Reading a helical, tryptophan-rich surface on a GST C-terminal domain

The target is a GST C-terminal domain-containing protein from Paracoccaceae, and the binder is an antibody Fv, a paired heavy and light variable domain. The site poses a mixed chemical problem. It lies mostly on helices, where tryptophans and aliphatic side chains offer greasy surface, but arginines, lysines and acids sit among them. A binder has to cover the greasy parts without stranding a charge, and answer the charged parts with partners of opposite sign.

Target sequence: MDARINFVLTELEAPLWMAARHSFVLPEDRRHPEIKPWLKDDFRDAGQRFTRLLDGAQFLAGDTFTIADIVAGHTIGWSIVAKFDPSDELKAYLRNLSDRPAWQRARAD
Starting binder, heavy then light chain: VH: DVQLQESGPGLVKPSQSLSLTCTVTGYANTYGYLWNWIRQFPGNELEWMGYIHYTGATEYNPSLKSRISITRDTSKNQFFLQLNPVTTEDTATYYCARLDVITLIFDYWGQGTLVTVSA VL: DIKMTQSPSLMSASPGEKVTMTCSASSSDNFMYWYQQKPRSSPKPWIYLTDKLASGVPARFSGSGSGTSYSLTISSMEAEDAATYYCQQHDEDPETFGAGTKLEIK

Here is the predicted structure of the unmutated complex.
């Protein structure tokens, strides 16, 4: 379980965070927005590894929804809006997470 | 409940800067959301302007990229729009809106504030 | 930019009628999002991920579609459904909205 959370934080989310640093977290004269294409490549590669880790299961822990899925769902959702172009497999995983009644009830508030 | 409220001047002169504040109440957790500005022109056309993420990351509509800045004060649960310079074509109702990154829908909107750009 | 074309721009329906409005995208999308707006109010989330109802949306609403063609359907019109409905996409930068379909009650 913790290995899956660490993978999402280190491999999948880190490219998004690094793009943020070079967009406006760093001082303007320290920004290198030109690295964003490389960060998108890193995200794509990490996404392929995520898909293999999932191995066709509904959730990262197999048949049980856990906090790892919350972290992964957040990361994939953000990548869509940031136009990191996640794979169809990542989008399908996100859609499955949004189908859960518990997610739908929590989001209604 | 989460509430968003826009504030700022309702009248701005051409060539000057438009500055708006969105104040977020009833919610302390910023994880899982993007904070957006969206405007609606007098003909009812909606235009997404940009967002800021809790990490400070922004994305802007390319049509506004040279004029827009979205910033945030995490200590006050506020985020800001600056549009500079403005023309009369920037007259619109400005909304702040929260995007839920799981559902990808703008789930809470402010009431909107009309900004008129006129000499 | 993905251009979103909503049709019709204006329509009317009597109570109990089935209502269908469409949203066409200029290039293929994965999902579509819909908002309801009443006069003097901000838009409200209505349908997300093409076919899922936002909180509080009556079960008479449904969404469908794929690729470039999406629709919002009301199985039986109610007076409270009179509003303008906007579709919206996240597939390409910038996010874009349709021009809206205004739905009136007869």
């Amino acid at each position: 379980m913790d290995a899956r959370i660490n993978f999402v934080l280190t491999e999948l989310e880190a490219p998004l965070w690094m793009a943020a640093r070079h967009s406006f977290v760093l001082p303007e004269d320290r920004r290198h927005p030109e690295i964003k294409p490389w960060l998108k490549d890193d995200f794509r590669d990490a996404g392929q590894r995520f898909t293999r880790l999932l191995d066709g299961a509904q959730f990262l822990a197999g048949d049980t929804f856990t906090i790892a899925d919350i972290v992964a769902g957040h990361t994939i959702g953000w990548s869509i809006v940031a136009k990191f172009d996640p794979s169809d497999e990542l989008k399908a995983y996100l859609r499955n997470l949004s189908d859960r009644p518990a997610w739908q009830r929590a989001r209604a508030d | 409940d989460v509430q968003l409220q826009e504030s700022g001047p309702g009248l701005v002169k051409p060539s000057q800067s438009l500055s708006l504040t969105c104040t977020v109440t009833g919610y302390a957790n910023t994880y899982g959301y993007l904070w957006n500005w969206i405007r609606q022109f007098p003909g009812n056309e909606l235009e997404w302007m940009g967002y800021i993420h809790y990490t400070g990351a922004t994305e802007y509509n390319p049509s506004l990229k040279s004029r827009i800045s979205i910033t945030r004060d995490t200590s006050k649960n506020q985020f800001f729009l600056q549009l500079n310079p403005v023309t009369t074509e920037d007259t619109a109702t400005y909304y702040c809106a929260r995007l839920d990154v799981i559902t990808l829908i703008f789930d809470y909107w402010g009431q909107g504030t009309l900004v008129t750009v006129s000499a | 930019d993905i251009k979103m074309t909503q049709s019709p721009s204006l329509m009317s329906a009597s109570p109990g009628e089935k209502v269908t409005m469409t949203c066409s995208a200029s290039s293929s999308d994965n999902f579509m999002y819909w908002y309801q707006q009443k006069p003097r109010s901000s838009p409200k989330p209505w349908i997300y991920l093409t076919d899922k109802l936002a909180s509080g949306v009556p079960a008479r609403f449904s969404g469908s579609g794929s690729g470039t063609s999406y629709s919002l359907t009301i199985s039986s019109m109610e007076a409270e459904d009179a509003a303008t409905y906007y579709c919206q996409q996240h597939d390409e930068d910038p996010e874009t909205f349709g021009a809206g379909t205004k739905l009136e009650i007869k």

Prefixes H: and L: mark the binder's heavy and light chains, each numbered sequentially from its first residue. Structures and outcomes alike, whether gains, losses or ties, are computed estimates, not measurements.

In the starting model, the heavy chain covered the greasy surface. H:Leu34 and H:Tyr51 met the target's Val81, H:His53 met Trp78, and the third heavy loop (CDR-H3) ran along Gly73, His74, Gly77 and Ile80. The light chain handled charge: L:Asp51 paired with the target's Arg95, L:Lys52 with Asp99, and L:Glu95 with Lys83. Each trial below is compared with the parent, meaning the best design so far.

Trial 1 was H:H53Y, in CDR-H2. Adding it to the binder was predicted to make binding no different, so the parent stayed as it was. Histidine had rested against the target's Trp78, and tyrosine did the same. Both are flat aromatic rings, which may be why the exchange was neutral.

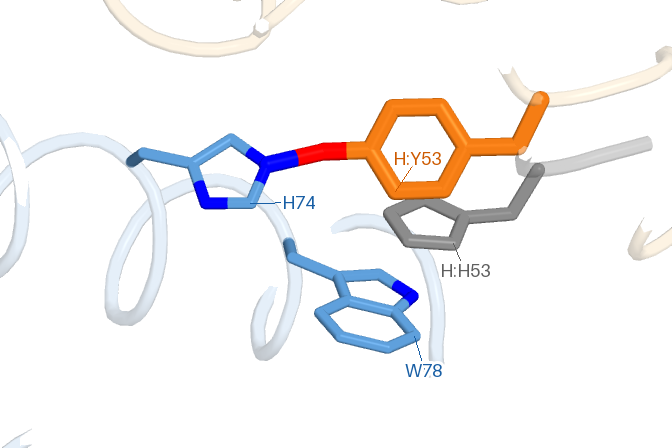
Close-up of H:H53Y near the target's His74 and Trp78, with the old side chain in gray, the new one in orange and the target's residues in blue. Dashes in these pictures mark polar contacts in a single prediction; only those that persist from model to model count as bonds in the text.

Trial 2 was H:D100Y, in CDR-H3. With this swap present, the binder's hold on the target was predicted to tighten, and tyrosine was carried forward. The aspartate had formed a salt bridge with the target's Arg107. Tyrosine gave that up but still lay against Arg107, while adding contact with Trp103 and a hydrogen bond to His74. Its larger aromatic surface probably repaid the lost charge pair.

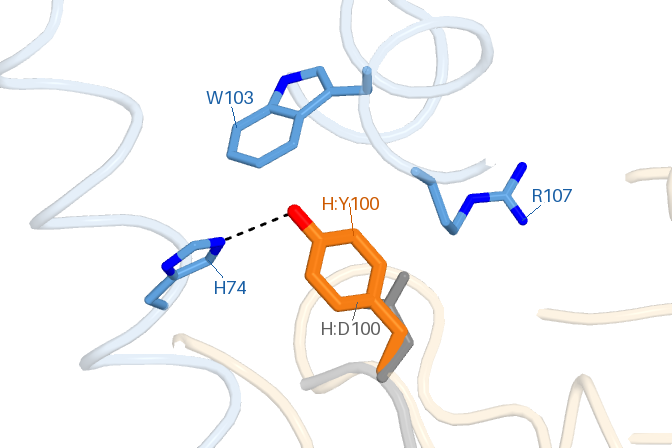
Close-up of H:D100Y with the target's His74, Trp103 and Arg107.

Trial 3 combined H:Y100F and H:L104E in CDR-H3 with L:D93S in CDR-L3. The trio was likely a far poorer binder than the parent, by prediction, and was dropped. The parent's H:Tyr100 bonded to the target's His74, H:Leu104 sat against Ile80, and L:Asp93 touched Lys83. The variant's pose was too uncertain for its new contacts to be read. An acid facing isoleucine is a plausible problem, but the three swaps cannot be separated here.

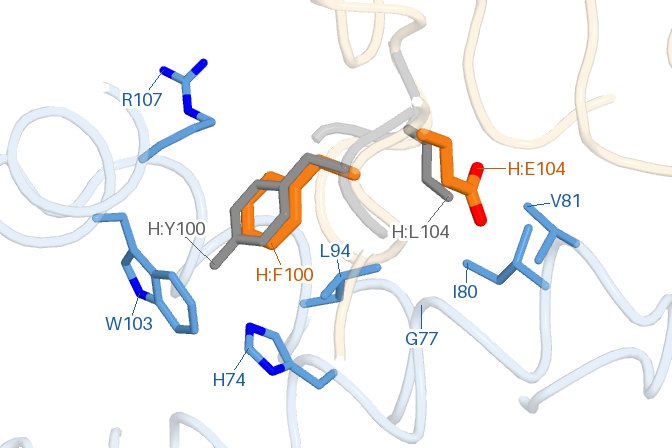
Close-up of H:Y100F and H:L104E laid onto the earlier design's pose, with target residues including His74, Ile80, Trp103 and Arg107.

Trial 4 paired H:V101L with H:I102L, neighbors in CDR-H3. Once they were introduced, the interaction with the target was predicted to strengthen, and both leucines joined the parent. H:Leu101 kept the contacts with the target's His74 and Gly77 and added Trp78. H:Leu102 held Gly73 and reached Leu97, but lost His74, Leu94, Ser98 and Trp103. Elsewhere, the side chain of L:Tyr48 gained a hydrogen bond to the backbone of Ser98. The longer leucine at 101 may have helped, though the contacts do not settle which swap mattered.

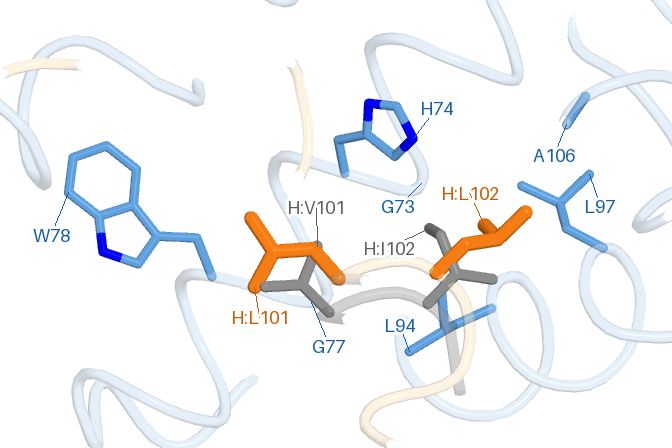
Close-up of H:V101L and H:I102L with target residues including Gly73, His74, Trp78 and Leu97.

Trial 5 brought H:L101I, H:L102F and L:Y48I, the last in the light-chain framework. In comparison to the parent, this binder showed a large predicted loss of affinity, so the parent was kept. H:Ile101 no longer touched the target's Trp78, although H:Phe102 picked up His74 and Trp103. At L:48, isoleucine has no polar group in its side chain, so the hydrogen bond to Ser98 went. The backbone bond from L:Leu49 to Arg95 disappeared too. How much each swap cost is unknown.

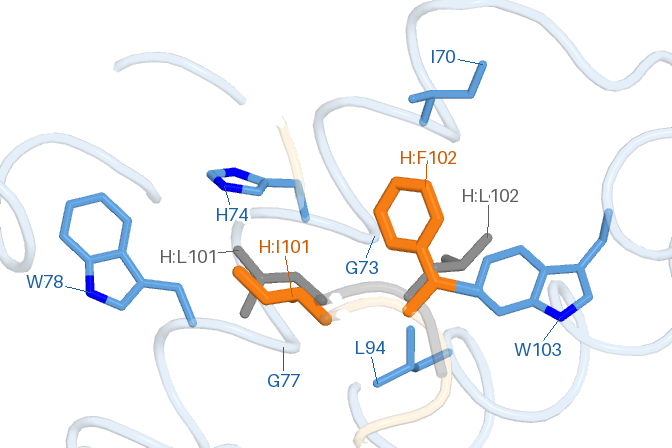
Close-up of H:L101I and H:L102F with target residues including Gly73, His74, Trp78 and Trp103.

Trial 6 was H:L104Y, alone, in CDR-H3. In silico, it was expected to lower affinity sharply, and leucine stayed. The parent's leucine nestled against the target's Gly77 and Ile80, and no trustworthy pose emerged with tyrosine. A bulkier, more polar side chain probably suits this greasy spot poorly, which would also fit the earlier failure of the trio containing glutamate here.

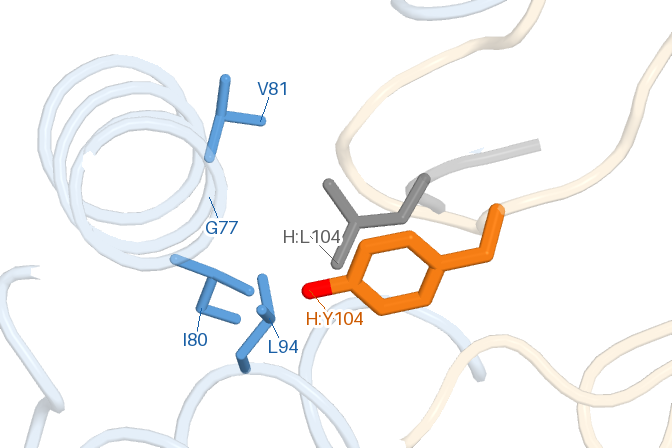
Close-up of H:L104Y with the target's Gly77, Ile80, Val81 and Leu94.

Trial 7 joined H:L101K in CDR-H3 to L:E92K in CDR-L3. Adding them was predicted to make binding much weaker, and the parent was unchanged. H:Lys101 still touched the target's Gly77 and Trp78 but lost His74. L:Lys92, like the glutamate before it, only grazed Lys83, now with a matching positive charge. H:Glu59 also left Phe24 to pair with Lys36, and L:Tyr48 lost its bond to Ser98. Putting charge in place of a greasy leucine is a likely cost, but the pair was never split.

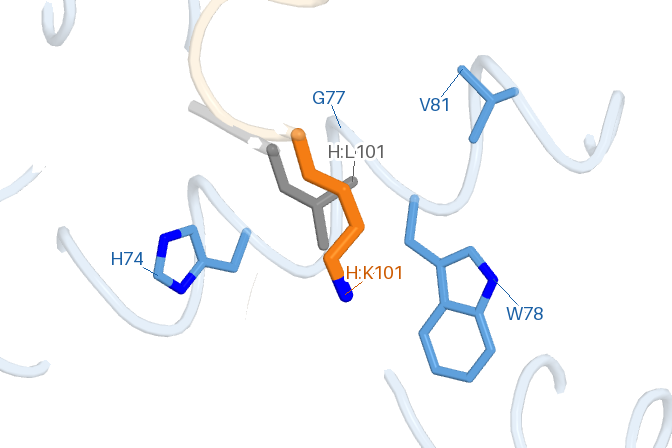
Close-up of H:L101K with the target's His74, Gly77, Trp78 and Val81.

Trial 8 was H:A28F, in CDR-H1. With phenylalanine present, the binder's hold was predicted to stay about the same, and the parent kept its alanine. Neither side chain made a lasting contact with the target, which probably explains the indifference.

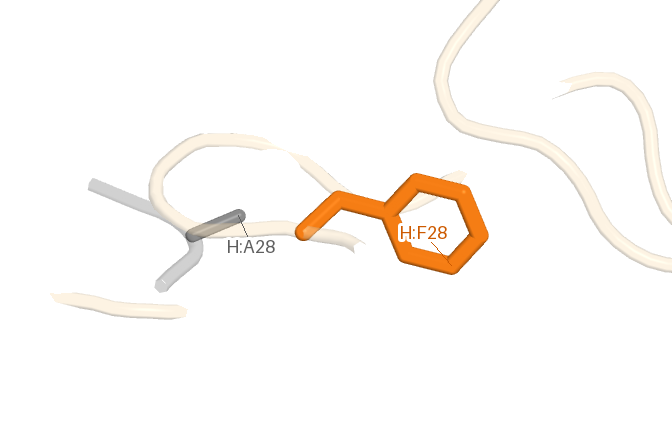
Close-up of H:A28F, with no target residue near enough to be drawn.

Trial 9 was H:Y31R, also in CDR-H1. This was likely a binder on par with the parent, by prediction, and tyrosine was retained. H:Tyr31 had lain against the target's His74; arginine instead formed a salt bridge with Glu13. Meanwhile H:Tyr100 moved its packing from His74 to Arg107. The new charge pair may simply have offset the lost aromatic contact.

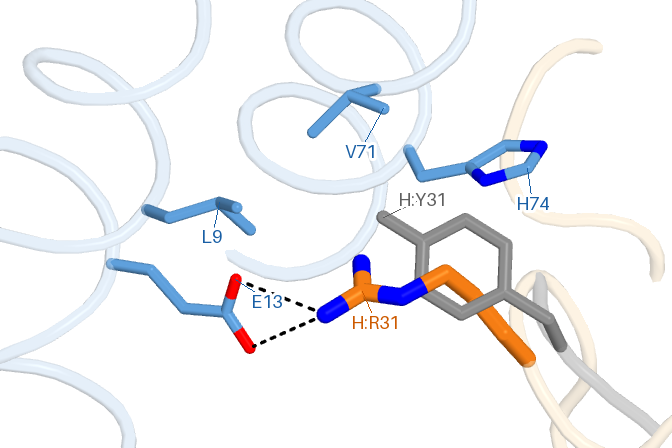
Close-up of H:Y31R with the target's Leu9, Glu13, Val71 and His74.

Trial 10 was H:Y27I, at the start of CDR-H1. Once it was introduced, the interaction was predicted to persist essentially unaltered, and the parent stood. Neither tyrosine nor isoleucine held a steady contact with the target, so little was probably at stake. H:Leu102 did gain contact with Trp103, without a visible benefit.

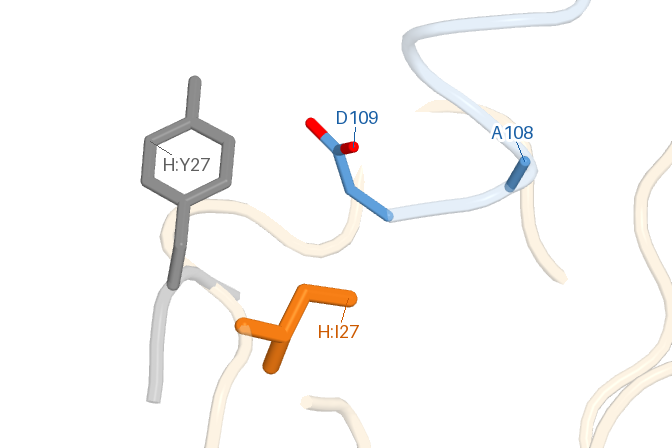
Close-up of H:Y27I with the target's Ala108 and Asp109.

Trial 11 returned to CDR-H1 with H:Y31D. In comparison to the parent, the binder showed no real change in predicted affinity, and tyrosine stayed again. Aspartate gave up the target's His74 for a salt bridge with Arg107, and H:Tyr100 lost its packing on His74. As with arginine at this position, a new charge pair seems to have balanced what was lost.

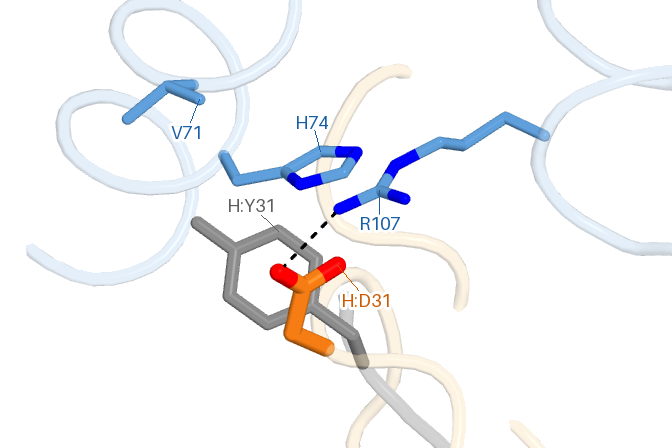
Close-up of H:Y31D with the target's Val71, His74 and Arg107.

Trial 12 grouped H:G32S in CDR-H1 with H:H53Y and H:Y54F in CDR-H2. In silico, the set was expected to lower affinity, and none of it was kept. H:Ser32 grazed the target's His74 much as glycine had, and H:Tyr53 kept Trp78. H:Phe54, however, lacks tyrosine's hydroxyl, and the hydrogen bond to Glu13 was gone. That loss is a reasonable suspect, though no trial tested it alone.

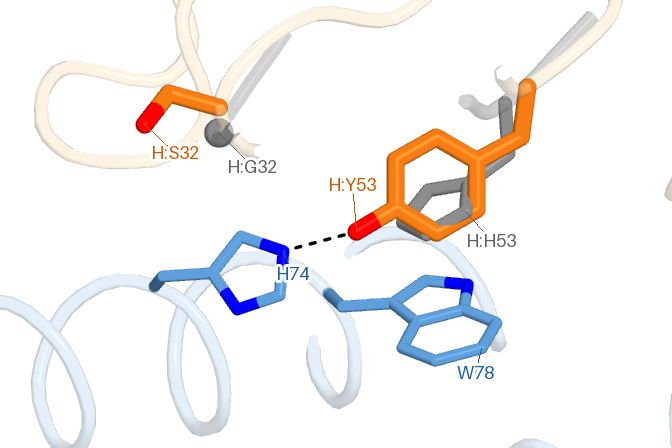
Close-up of H:G32S and H:H53Y with the target's His74 and Trp78.

Trial 13 was H:T103L, in CDR-H3. Adding it was predicted to make binding weaker, so threonine remained. The threonine had touched the target's Trp103, whereas leucine turned to Ser98. Yet H:Asp107 gained a salt bridge with the target's Arg107, so the contacts do not fully explain the loss. A greasy side chain beside a polar serine may be a poorer match.

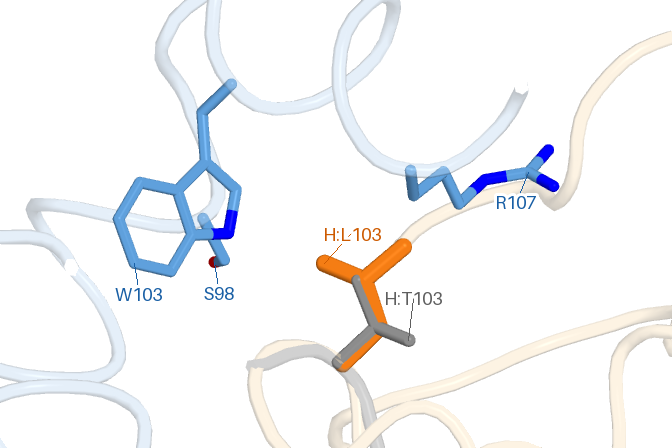
Close-up of H:T103L with the target's Ser98, Trp103 and Arg107.

Trial 14 was H:T55K, in CDR-H2. With lysine present, the binder's hold on the target was predicted to tighten, and the swap was carried forward. Threonine had touched only the target's Trp17. Lysine kept that contact and added a salt bridge with Glu13, a natural pairing of opposite charges and the likely source of the gain.

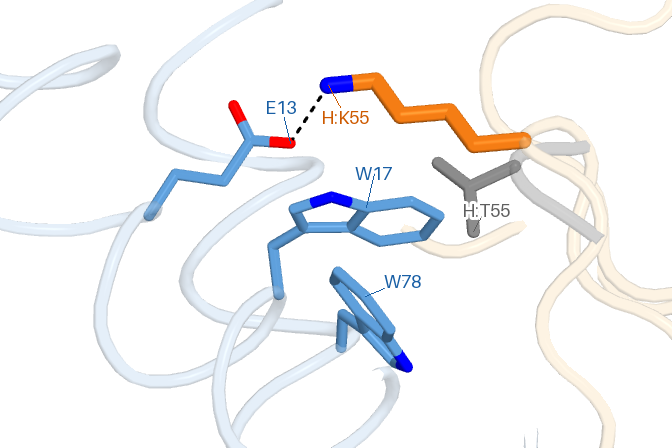
Close-up of H:T55K with the target's Glu13, Trp17 and Trp78.

Trial 15 combined H:Y60K in CDR-H2, H:Y100R in CDR-H3 and L:F31V in CDR-L1. It was likely a poorer binder than the parent, by prediction, and was set aside. H:Lys60 grazed the target's Phe24 as tyrosine had. H:Arg100 lost both the hydrogen bond and the packing with His74, and lay against Arg107, a residue of like charge. L:Val31 lost the contact with Lys91 that phenylalanine had made. Either loss could have contributed.

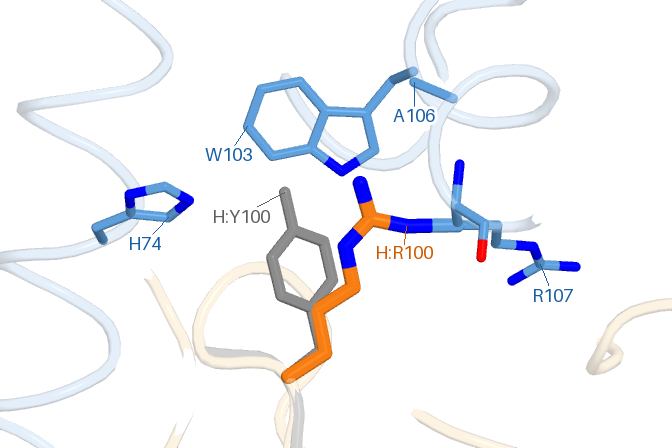
Close-up of H:Y100R with the target's His74, Trp103, Ala106 and Arg107.

Trial 16 was L:D29G, in CDR-L1. Once it was introduced, the interaction was predicted to carry on much as before, and the parent kept aspartate. Neither residue had a steady partner on the target. L:Lys52 lost its contact with Ser98 while L:Leu49 gained one with Arg95, small shifts that may have cancelled.

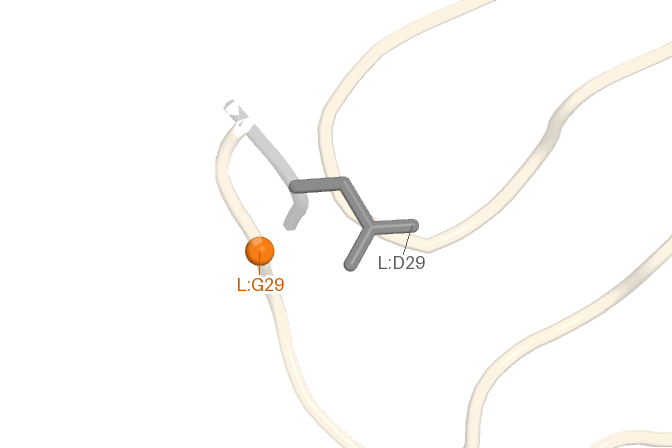
Close-up of L:D29G, with no target residue near enough to be drawn.

Trial 17 put H:A28F, H:H53Y and L:D29G together. In comparison to the parent, this binder showed a predicted gain in affinity, and all three swaps were adopted. H:Phe28 and L:Gly29 still had no steady contact, and H:Tyr53 again met the target's Trp78. Around them, H:Tyr54 bonded to Glu13, H:Glu59 bonded to Ser23 and H:Ala57 reached Trp78, while H:Lys55 lost its salt bridge with Glu13. Each swap had looked neutral alone, two of them on earlier parents, so the contacts do not show where the gain arose.

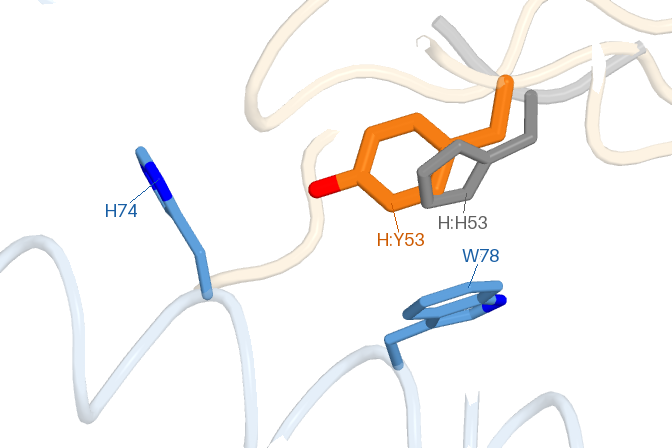
Close-up of H:H53Y, from the set with H:A28F and L:D29G, with the target's His74 and Trp78.

That last set gave the best design overall, predicted to bind far better than the start. It carries H:A28F, H:H53Y, H:T55K, H:D100Y, H:V101L, H:I102L and L:D29G.

Best design, heavy then light chain: VH: DVQLQESGPGLVKPSQSLSLTCTVTGYFNTYGYLWNWIRQFPGNELEWMGYIYYKGATEYNPSLKSRISITRDTSKNQFFLQLNPVTTEDTATYYCARLYLLTLIFDYWGQGTLVTVSA VL: DIKMTQSPSLMSASPGEKVTMTCSASSSGNFMYWYQQKPRSSPKPWIYLTDKLASGVPARFSGSGSGTSYSLTISSMEAEDAATYYCQQHDEDPETFGAGTKLEIK

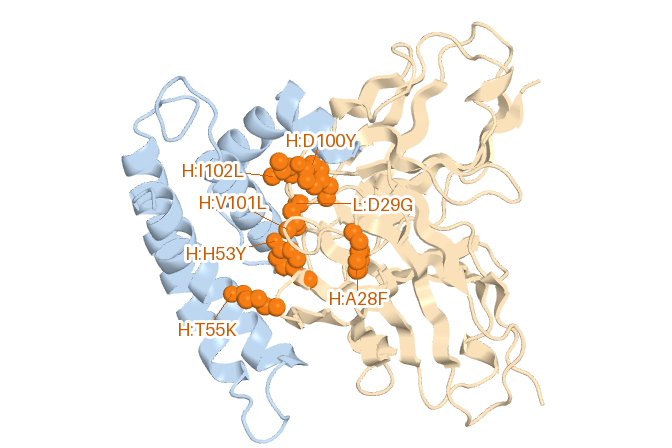
The whole complex, with the target in pale blue, the binder in pale orange and the side chains that differ from the start as orange spheres.

What does this target want from a binder? The predictions favor a greasy, well-fitted CDR-H3. Position H:104 wants leucine against the target's Gly77 and Ile80: tyrosine alone failed badly there, and glutamate failed in company. Leucines at H:101 and H:102 came out ahead of valine and isoleucine as a pair. Isoleucine or lysine at 101, and phenylalanine at 102, appeared only in losing combinations, so their separate costs remain open. Threonine is favored over leucine at H:103.

At H:100, tyrosine is favored over aspartate, using its aromatic surface near Trp103 and Arg107. Phenylalanine and arginine there also lost, but only alongside other swaps. In CDR-H2, an aromatic residue at H:53 suits Trp78, and lysine at H:55 suits the neighborhood of Glu13 and Trp17, even though its salt bridge is absent from the best model. Keeping tyrosine at H:54, for its bond to Glu13, looks prudent but is unproven.

On the light chain, the best model keeps acids at L:51, L:93 and L:95 facing Arg95 and Lys83, and L:Lys52 facing Asp99. These pairings make chemical sense, though no trial isolated them. H:31 tolerated tyrosine, arginine and aspartate alike, and single swaps at H:27, H:28 and L:29, away from steady contact, changed little. What to avoid, on these predictions, is bulk or charge at H:104, and with less certainty, charge at H:101 or a positive charge facing Arg107.